Interviewer: The target is a metallopeptidase family protein from Eubacteriales: MITIEEVQELLDELAEELPQEFYKELNGGILLLPDTVINPEAKNNDLYIMGQYRYSPGMGRYIVIYFGSFETLYGNLSHERLKSKLREVLRHEFTHHLENLAGEKGLEIKDEEALARYKQAKR

The starting antibody Fv, numbered sequentially along each chain, is: VH: QVQLQQSGPRLVRPSQTLSLTCAISGDSVTSFLYRWNWIRQSPSRGLEWLGYTNFRAGWKNDYAVSVKSRITVNPDTSRNQFTLQLNSVTPEDTALYYCARSTFPVYFDYWGQGTLVTVSS VL: QSALTQPASVSGSPGQSITISCTGTSSDSEYLNYVSWYQQHPDKAPKVLLYYVSTRPSGVSSRFSGSKSGNTASLTISGLQAEDQADYHCSSVPNAERWVFGGGTKLTVL

The predicted pose of the binder on its target:
Amino acid sequence: MITIEEVQELLDELAEELPQEFYKELNGGILLLPDTVINPEAKNNDLYIMGQYRYSPGMGRYIVIYFGSFETLYGNLSHERLKSKLREVLRHEFTHHLENLAGEKGLEIKDEEALARYKQAKR
Amino acid sequence: QVQLQQSGPRLVRPSQTLSLTCAISGDSVTSFLYRWNWIRQSPSRGLEWLGYTNFRAGWKNDYAVSVKSRITVNPDTSRNQFTLQLNSVTPEDTALYYCARSTFPVYFDYWGQGTLVTVSS
Amino acid sequence: QSALTQPASVSGSPGQSITISCTGTSSDSEYLNYVSWYQQHPDKAPKVLLYYVSTRPSGVSSRFSGSKSGNTASLTISGLQAEDQADYHCSSVPNAERWVFGGGTKLTVL
């Protein structure tokens, strides 16, 4: 059975594969949480959330990987296949981070447009 | 195996600058997975986090509000170490000082041996 | 305020279980999701026992366990042993990348 420490070691290796510029404004880093998280869209409790890209005032921008979800689905895979799957999950979350950075100025425009629509509707 | 070895003076006079050094072995101060922290401990305040430096898309620092105006934490990549400078010290700065590595942001996994610094005339 | 409150001391006999509390000053439950616990023997640096409330690093005995309820986190030591006599500290990250420590608890094994 894969342990959280073994997954943390794999995650550390995978994180070092990425260019340093990917970590721009990722002040919360990458967290490995013990939780198992079921997707609310799951019909038979068979769709898990493996990771998330998050923001909070205390933590800033950060990535979460859910060990419990990962272990439940992939805990019996070989070390090599487990690392490959973990790489896919991590890089998916970094894609969200990079899209968020690229679109950060666009969020201000979208917020202004949404506020304008709201004000118009309230007339 | 990661080890943190501290050095620096044990006695500092009021209004002077306290300077401590933490040498790292088994890891690099430029590792972008970790933060390099200073923490102090006194009977009246217990453990108190002071600040960190880390290399993540450039050097970044943050400091506790209580010392922010007086503190600097500097990396030294050529010697694989980082330093604490605390300016304008008073007897209230008398404490046991630790350096520590943290994973973001959750816990301190490796600690130096501690340096007791006394601030007195 | 932002301090974490711990009892100043607790005691127990060998073989018993004891619990050390760590209470935040606010009802923000996210504040305590990141609590970590440290054991400190005299003249030694602290050593991490738990992080993320209940996760044990490799090499930490399963006799140490953690939980939280509301704005109180708890460290439980089961099967108390003489070498458990030490100071115990909780820590968390309540906001803005800043660490906060509790005042510490001295555990005496009778």

Designer: All structures and changes in binding here are predicted rather than measured.

Interviewer: VH Phe104 in CDR-H3 rests on target loop residues Asn27, Gly28 and Gly29. Does Phe104→Gln compromise binding relative to the starting baseline?

Designer: Yes, predicted binding suffers. No reliable pose emerges, but a flat ring may suit this glycine-rich stretch better than a flexible amide.

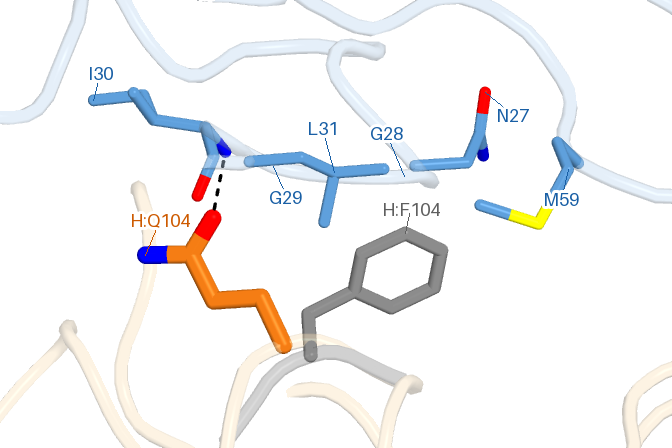
VH Phe104→Gln is shown with the old side chain gray, the new one orange, and target residues including Asn27, Gly28 and Gly29 blue. Dashes in these pictures mark polar contacts in a single prediction; a bond that most other predictions lack is treated as absent in the text.

Interviewer: VL Ser58 in CDR-L2 touches target Glu5 and hydrogen-bonds to it through its own backbone. Would Ser58→Asp be worth keeping?

Designer: No, modelled binding declines. The binder's placement is uncertain, so repulsion between the two carboxylates is only a plausible explanation.

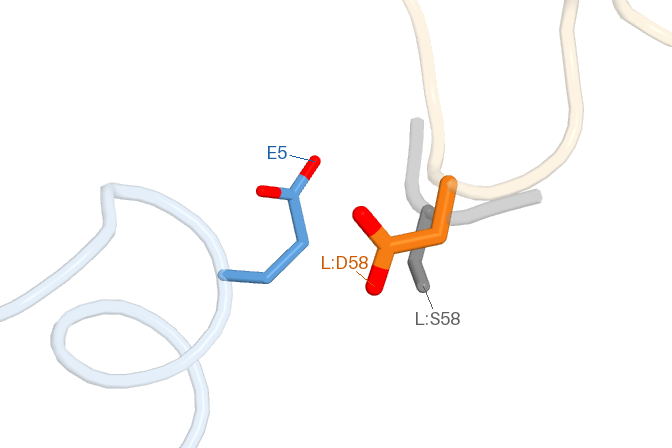
VL Ser58→Asp appears beside target Glu5.

Interviewer: Neighbouring VL Pro57 only grazes target Glu5. Could you say whether Pro57→Leu is favourable?

Designer: It is predicted to be unfavourable. There is no dependable structure to inspect, though proline's rigidity may help position VL Ser58.

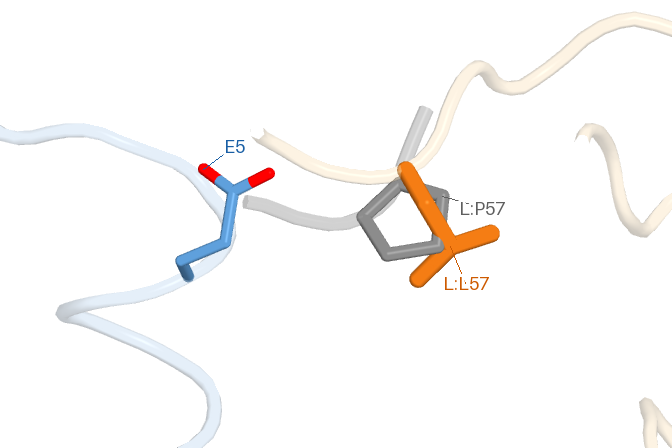
VL Pro57→Leu is drawn with target Glu5.

Interviewer: VH Leu33 in CDR-H1 lies against target helix residues Asp12 and Glu16. Does Leu33→Asn compromise binding?

Designer: No, the design is predicted to match the baseline, so leucine stays. Asparagine hydrogen-bonds to target Asp12, and the VH Ala57 backbone to target Gln20, perhaps offsetting the lost packing.

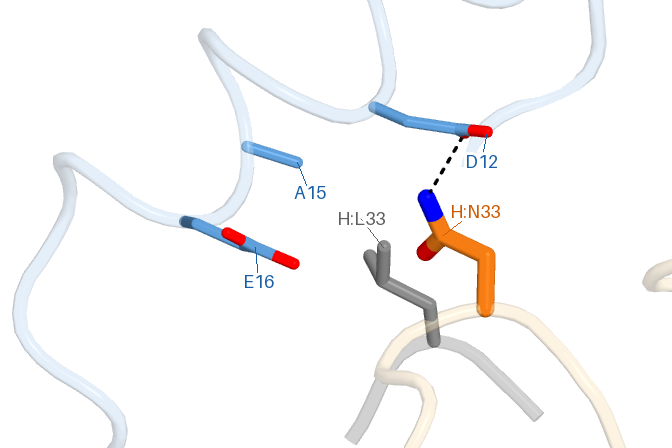
VH Leu33→Asn appears with target Asp12, Ala15 and Glu16.

Interviewer: VH Thr103 in CDR-H3 has no consistent target contact. Would Thr103→Tyr be worth adopting?

Designer: Yes, computed binding improves, making this the baseline. Tyrosine brushes target Gln8, Asp12 and Ile30. VH Phe32 and Leu33 lose some helix packing, but VH Leu33 reaches target Tyr23, and VH Arg56 and Ala57 gain hydrogen bonds. The larger side chain may help by resettling nearby loops.

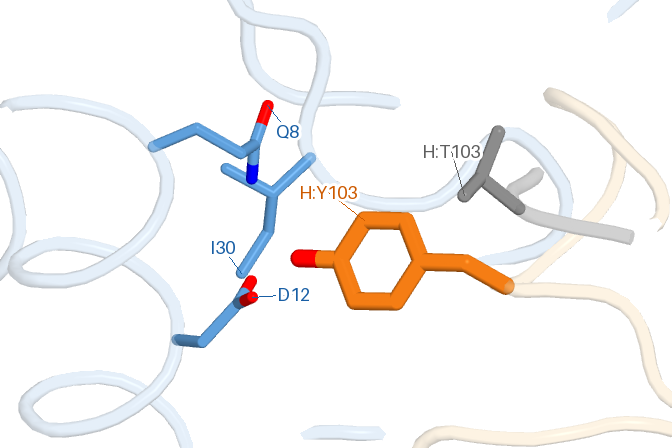
VH Thr103→Tyr is shown with target Gln8, Asp12 and Ile30.

Interviewer: VL Thr55 in CDR-L2 skims target Ile4 and Glu5. Is Thr55→Ile a favourable substitution?

Designer: It is neutral in the prediction, and isn't kept. Isoleucine only brushes target Ile4, Leu32 and Pro34, probably burying little surface, while VL Glu30 loses its links to target Arg54 and Tyr62.

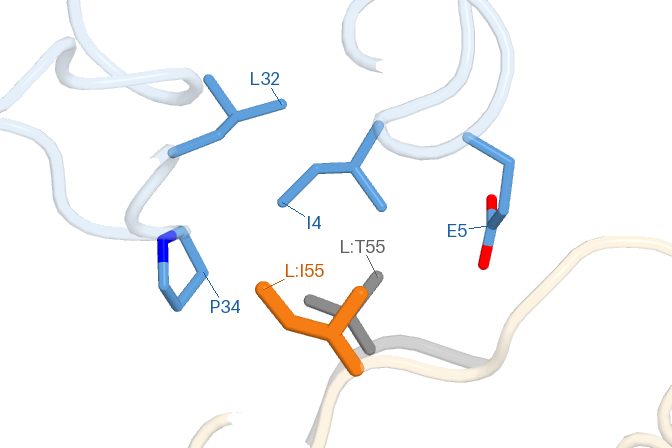
VL Thr55→Ile appears among target Ile4, Glu5, Leu32 and Pro34.

Interviewer: VH Phe55 in CDR-H2 leans on target Gln20. Does Phe55→Ser compromise binding?

Designer: Yes, predicted binding falls sharply. The resulting pose is unreliable, but serine is presumably too small to replace the ring's broad contact.

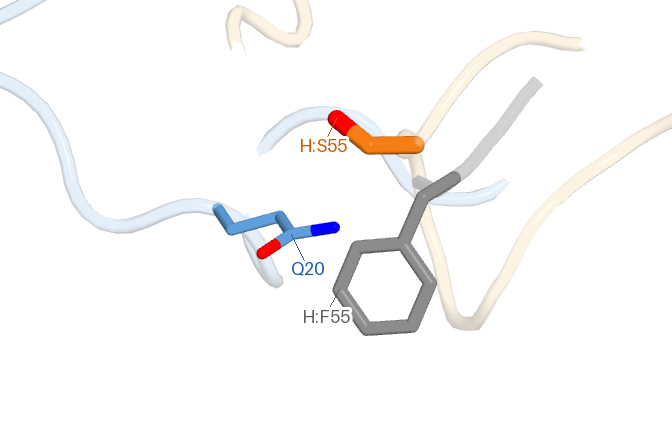
VH Phe55→Ser is drawn beside target Gln20.

Interviewer: Next door, VH Arg56 lies against target Tyr23 and hydrogen-bonds to its backbone. Would Arg56→Thr be worth keeping?

Designer: Yes, modelled binding improves, and it joins VH Tyr103 in the baseline. Threonine keeps the packing without that bond. VH Tyr103 now bonds to the target Ile30 backbone, and VH Phe32 and Pro105 gain packing, although VL Glu30 and Tyr52 lose polar contacts. A shorter side chain may let VH sit more snugly.

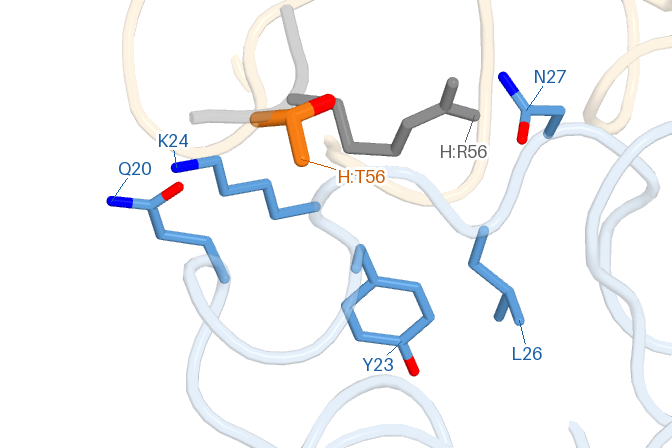
VH Arg56→Thr appears with target residues including Gln20, Tyr23 and Leu26.

Interviewer: Given that bond from VH Tyr103 to target Ile30, could you say whether Tyr103→His is favourable?

Designer: The prediction is unfavourable, so tyrosine stays. Histidine merely grazes target Asp12, and VH Arg35 loses its bond to the target Asn27 backbone. Like threonine, histidine probably lacks the necessary reach.

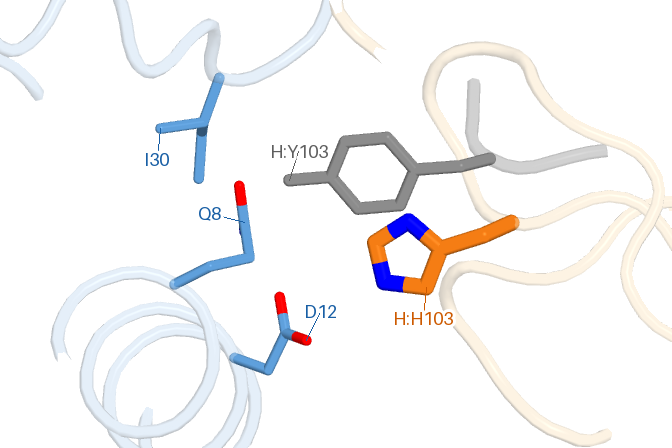
VH Tyr103→His is shown with target Gln8, Asp12 and Ile30.

Interviewer: VH Phe32 in CDR-H1 contacts target Glu16, Gln20 and Tyr23. Does Phe32→Lys compromise binding?

Designer: No, it is a large predicted improvement and becomes the baseline. Lysine lies along target Glu16 and Tyr23, bonding to Glu16 through its backbone and to the target Leu18 backbone through its amine. The pose shifts: VH Leu33 meets target Leu11 and Ile30, and VH Tyr34 bonds to target Asp12, while VH Thr56, Phe104 and Pro105 shed some packing. A positive donor likely suits the end of this acidic helix, though the shift may contribute too.

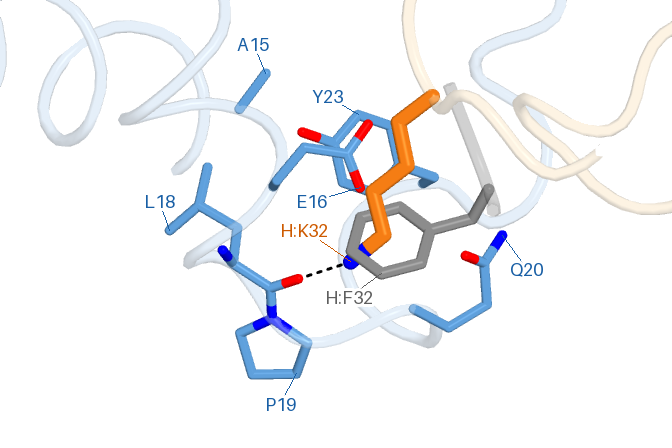
VH Phe32→Lys appears with target residues including Glu16, Leu18 and Tyr23.

Interviewer: VH Lys60 in CDR-H2 just reaches target Asn27. Would Lys60→Gln be worth adopting?

Designer: Not especially; computed binding barely changes, so lysine remains. Glutamine touches and hydrogen-bonds to target Asn27, but VL Ala96 loses packing against target Gly58, possibly cancelling the gain.

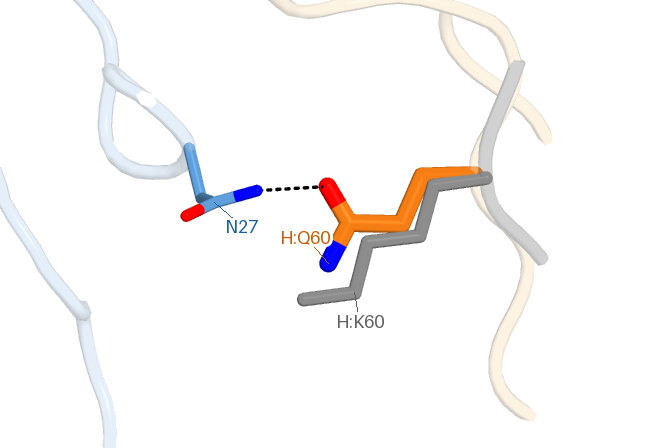
VH Lys60→Gln is drawn beside target Asn27.

Interviewer: VH Gly58, also in CDR-H2, lightly touches target Gln20. Is Gly58→Asp favourable?

Designer: No, it is modelled as unfavourable. Aspartate finds no lasting partner. VH Lys32 gains a hydrogen bond, but VH Ala57 trades target Glu25 and Asn27 for Lys24. The loop may need glycine's flexibility.

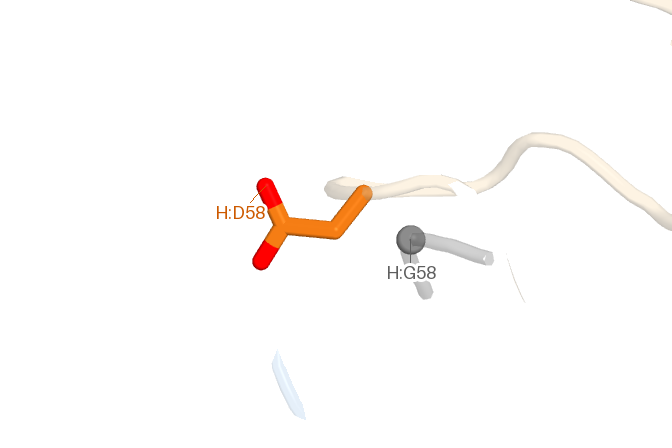
VH Gly58→Asp is shown with no target residue close enough to draw.

Interviewer: VH Ala57 nestles against target loop residues Glu25, Leu26 and Asn27. Does Ala57→Phe compromise binding?

Designer: Yes, binding is expected to weaken. The ring instead contacts target Gln20, Glu21, Tyr23 and Lys24, suggesting it cannot fit where the methyl group sits.

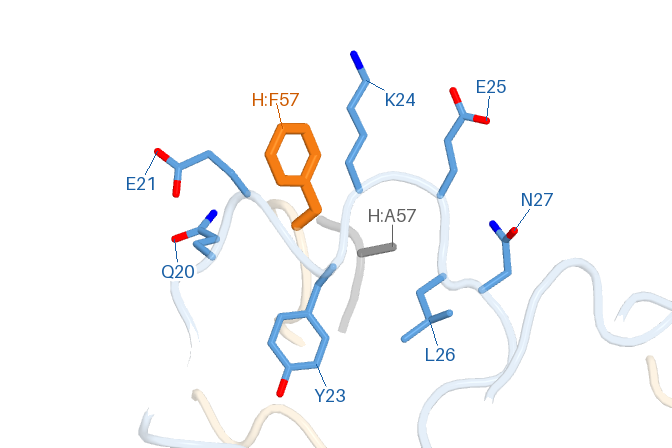
VH Ala57→Phe appears with target Gln20, Glu21 and Tyr23 through Asn27.

Interviewer: VH Lys32 engages target Glu16, Leu18 and Tyr23. Would Lys32→Arg be worth keeping?

Designer: Not especially; predicted binding is about level, so lysine stays. Arginine bonds to the backbones of target Ala15, Glu16 and Leu18, and also to target Gln20. Perhaps either long, positive side chain already supplies what matters.

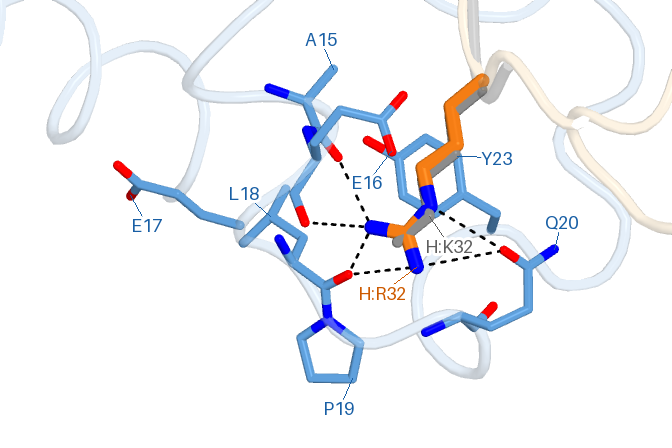
VH Lys32→Arg is shown with target Ala15 through Gln20 and Tyr23.

Interviewer: Which design ranks highest overall?

Designer: The one combining VH Thr103→Tyr, Arg56→Thr and Phe32→Lys. Its predicted binding is far better than the start's, with a confidently modelled interface: VH: QVQLQQSGPRLVRPSQTLSLTCAISGDSVTSKLYRWNWIRQSPSRGLEWLGYTNFTAGWKNDYAVSVKSRITVNPDTSRNQFTLQLNSVTPEDTALYYCARSYFPVYFDYWGQGTLVTVSS VL: QSALTQPASVSGSPGQSITISCTGTSSDSEYLNYVSWYQQHPDKAPKVLLYYVSTRPSGVSSRFSGSKSGNTASLTISGLQAEDQADYHCSSVPNAERWVFGGGTKLTVL

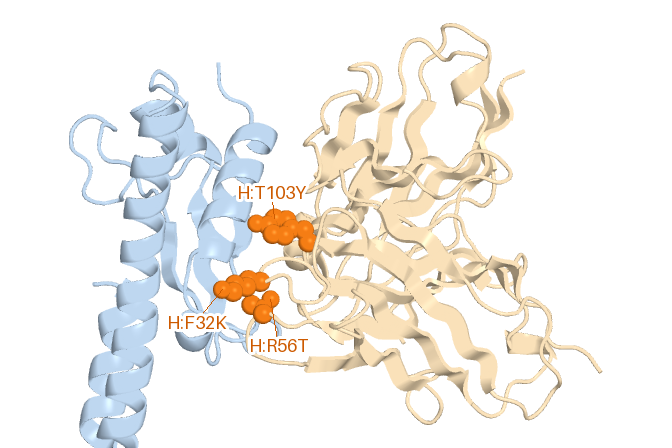
The final complex shows the target pale blue, the binder pale orange, and side chains differing from the start as orange spheres.

Interviewer: What does this target want from a binder?

Designer: Along the target's acidic helix, the predictions favour lysine or arginine at VH position 32, supported by hydrophobic VH Leu33 and hydrogen-bonding VH Tyr34. They favour tyrosine at VH position 103, which in the final design bonds to the strand backbone of target Ile30 and Leu32. CDR-H2 does best with a ring at VH Phe55 against target Gln20, followed by compact VH Thr56, Ala57 and Gly58. VH Phe104 and Pro105 give target Met59 a nonpolar surface, while VL Tyr52 and Ser58 hydrogen-bond to target Asp35 and Glu5, respectively.

The predictions disfavour trading the rings at VH positions 55 and 104 for smaller polar groups, adding bulk at VH Ala57, putting leucine in place of VL Pro57, and placing aspartate at position 58 of either chain. Extra hydrogen bonds alone do not guarantee better predicted binding.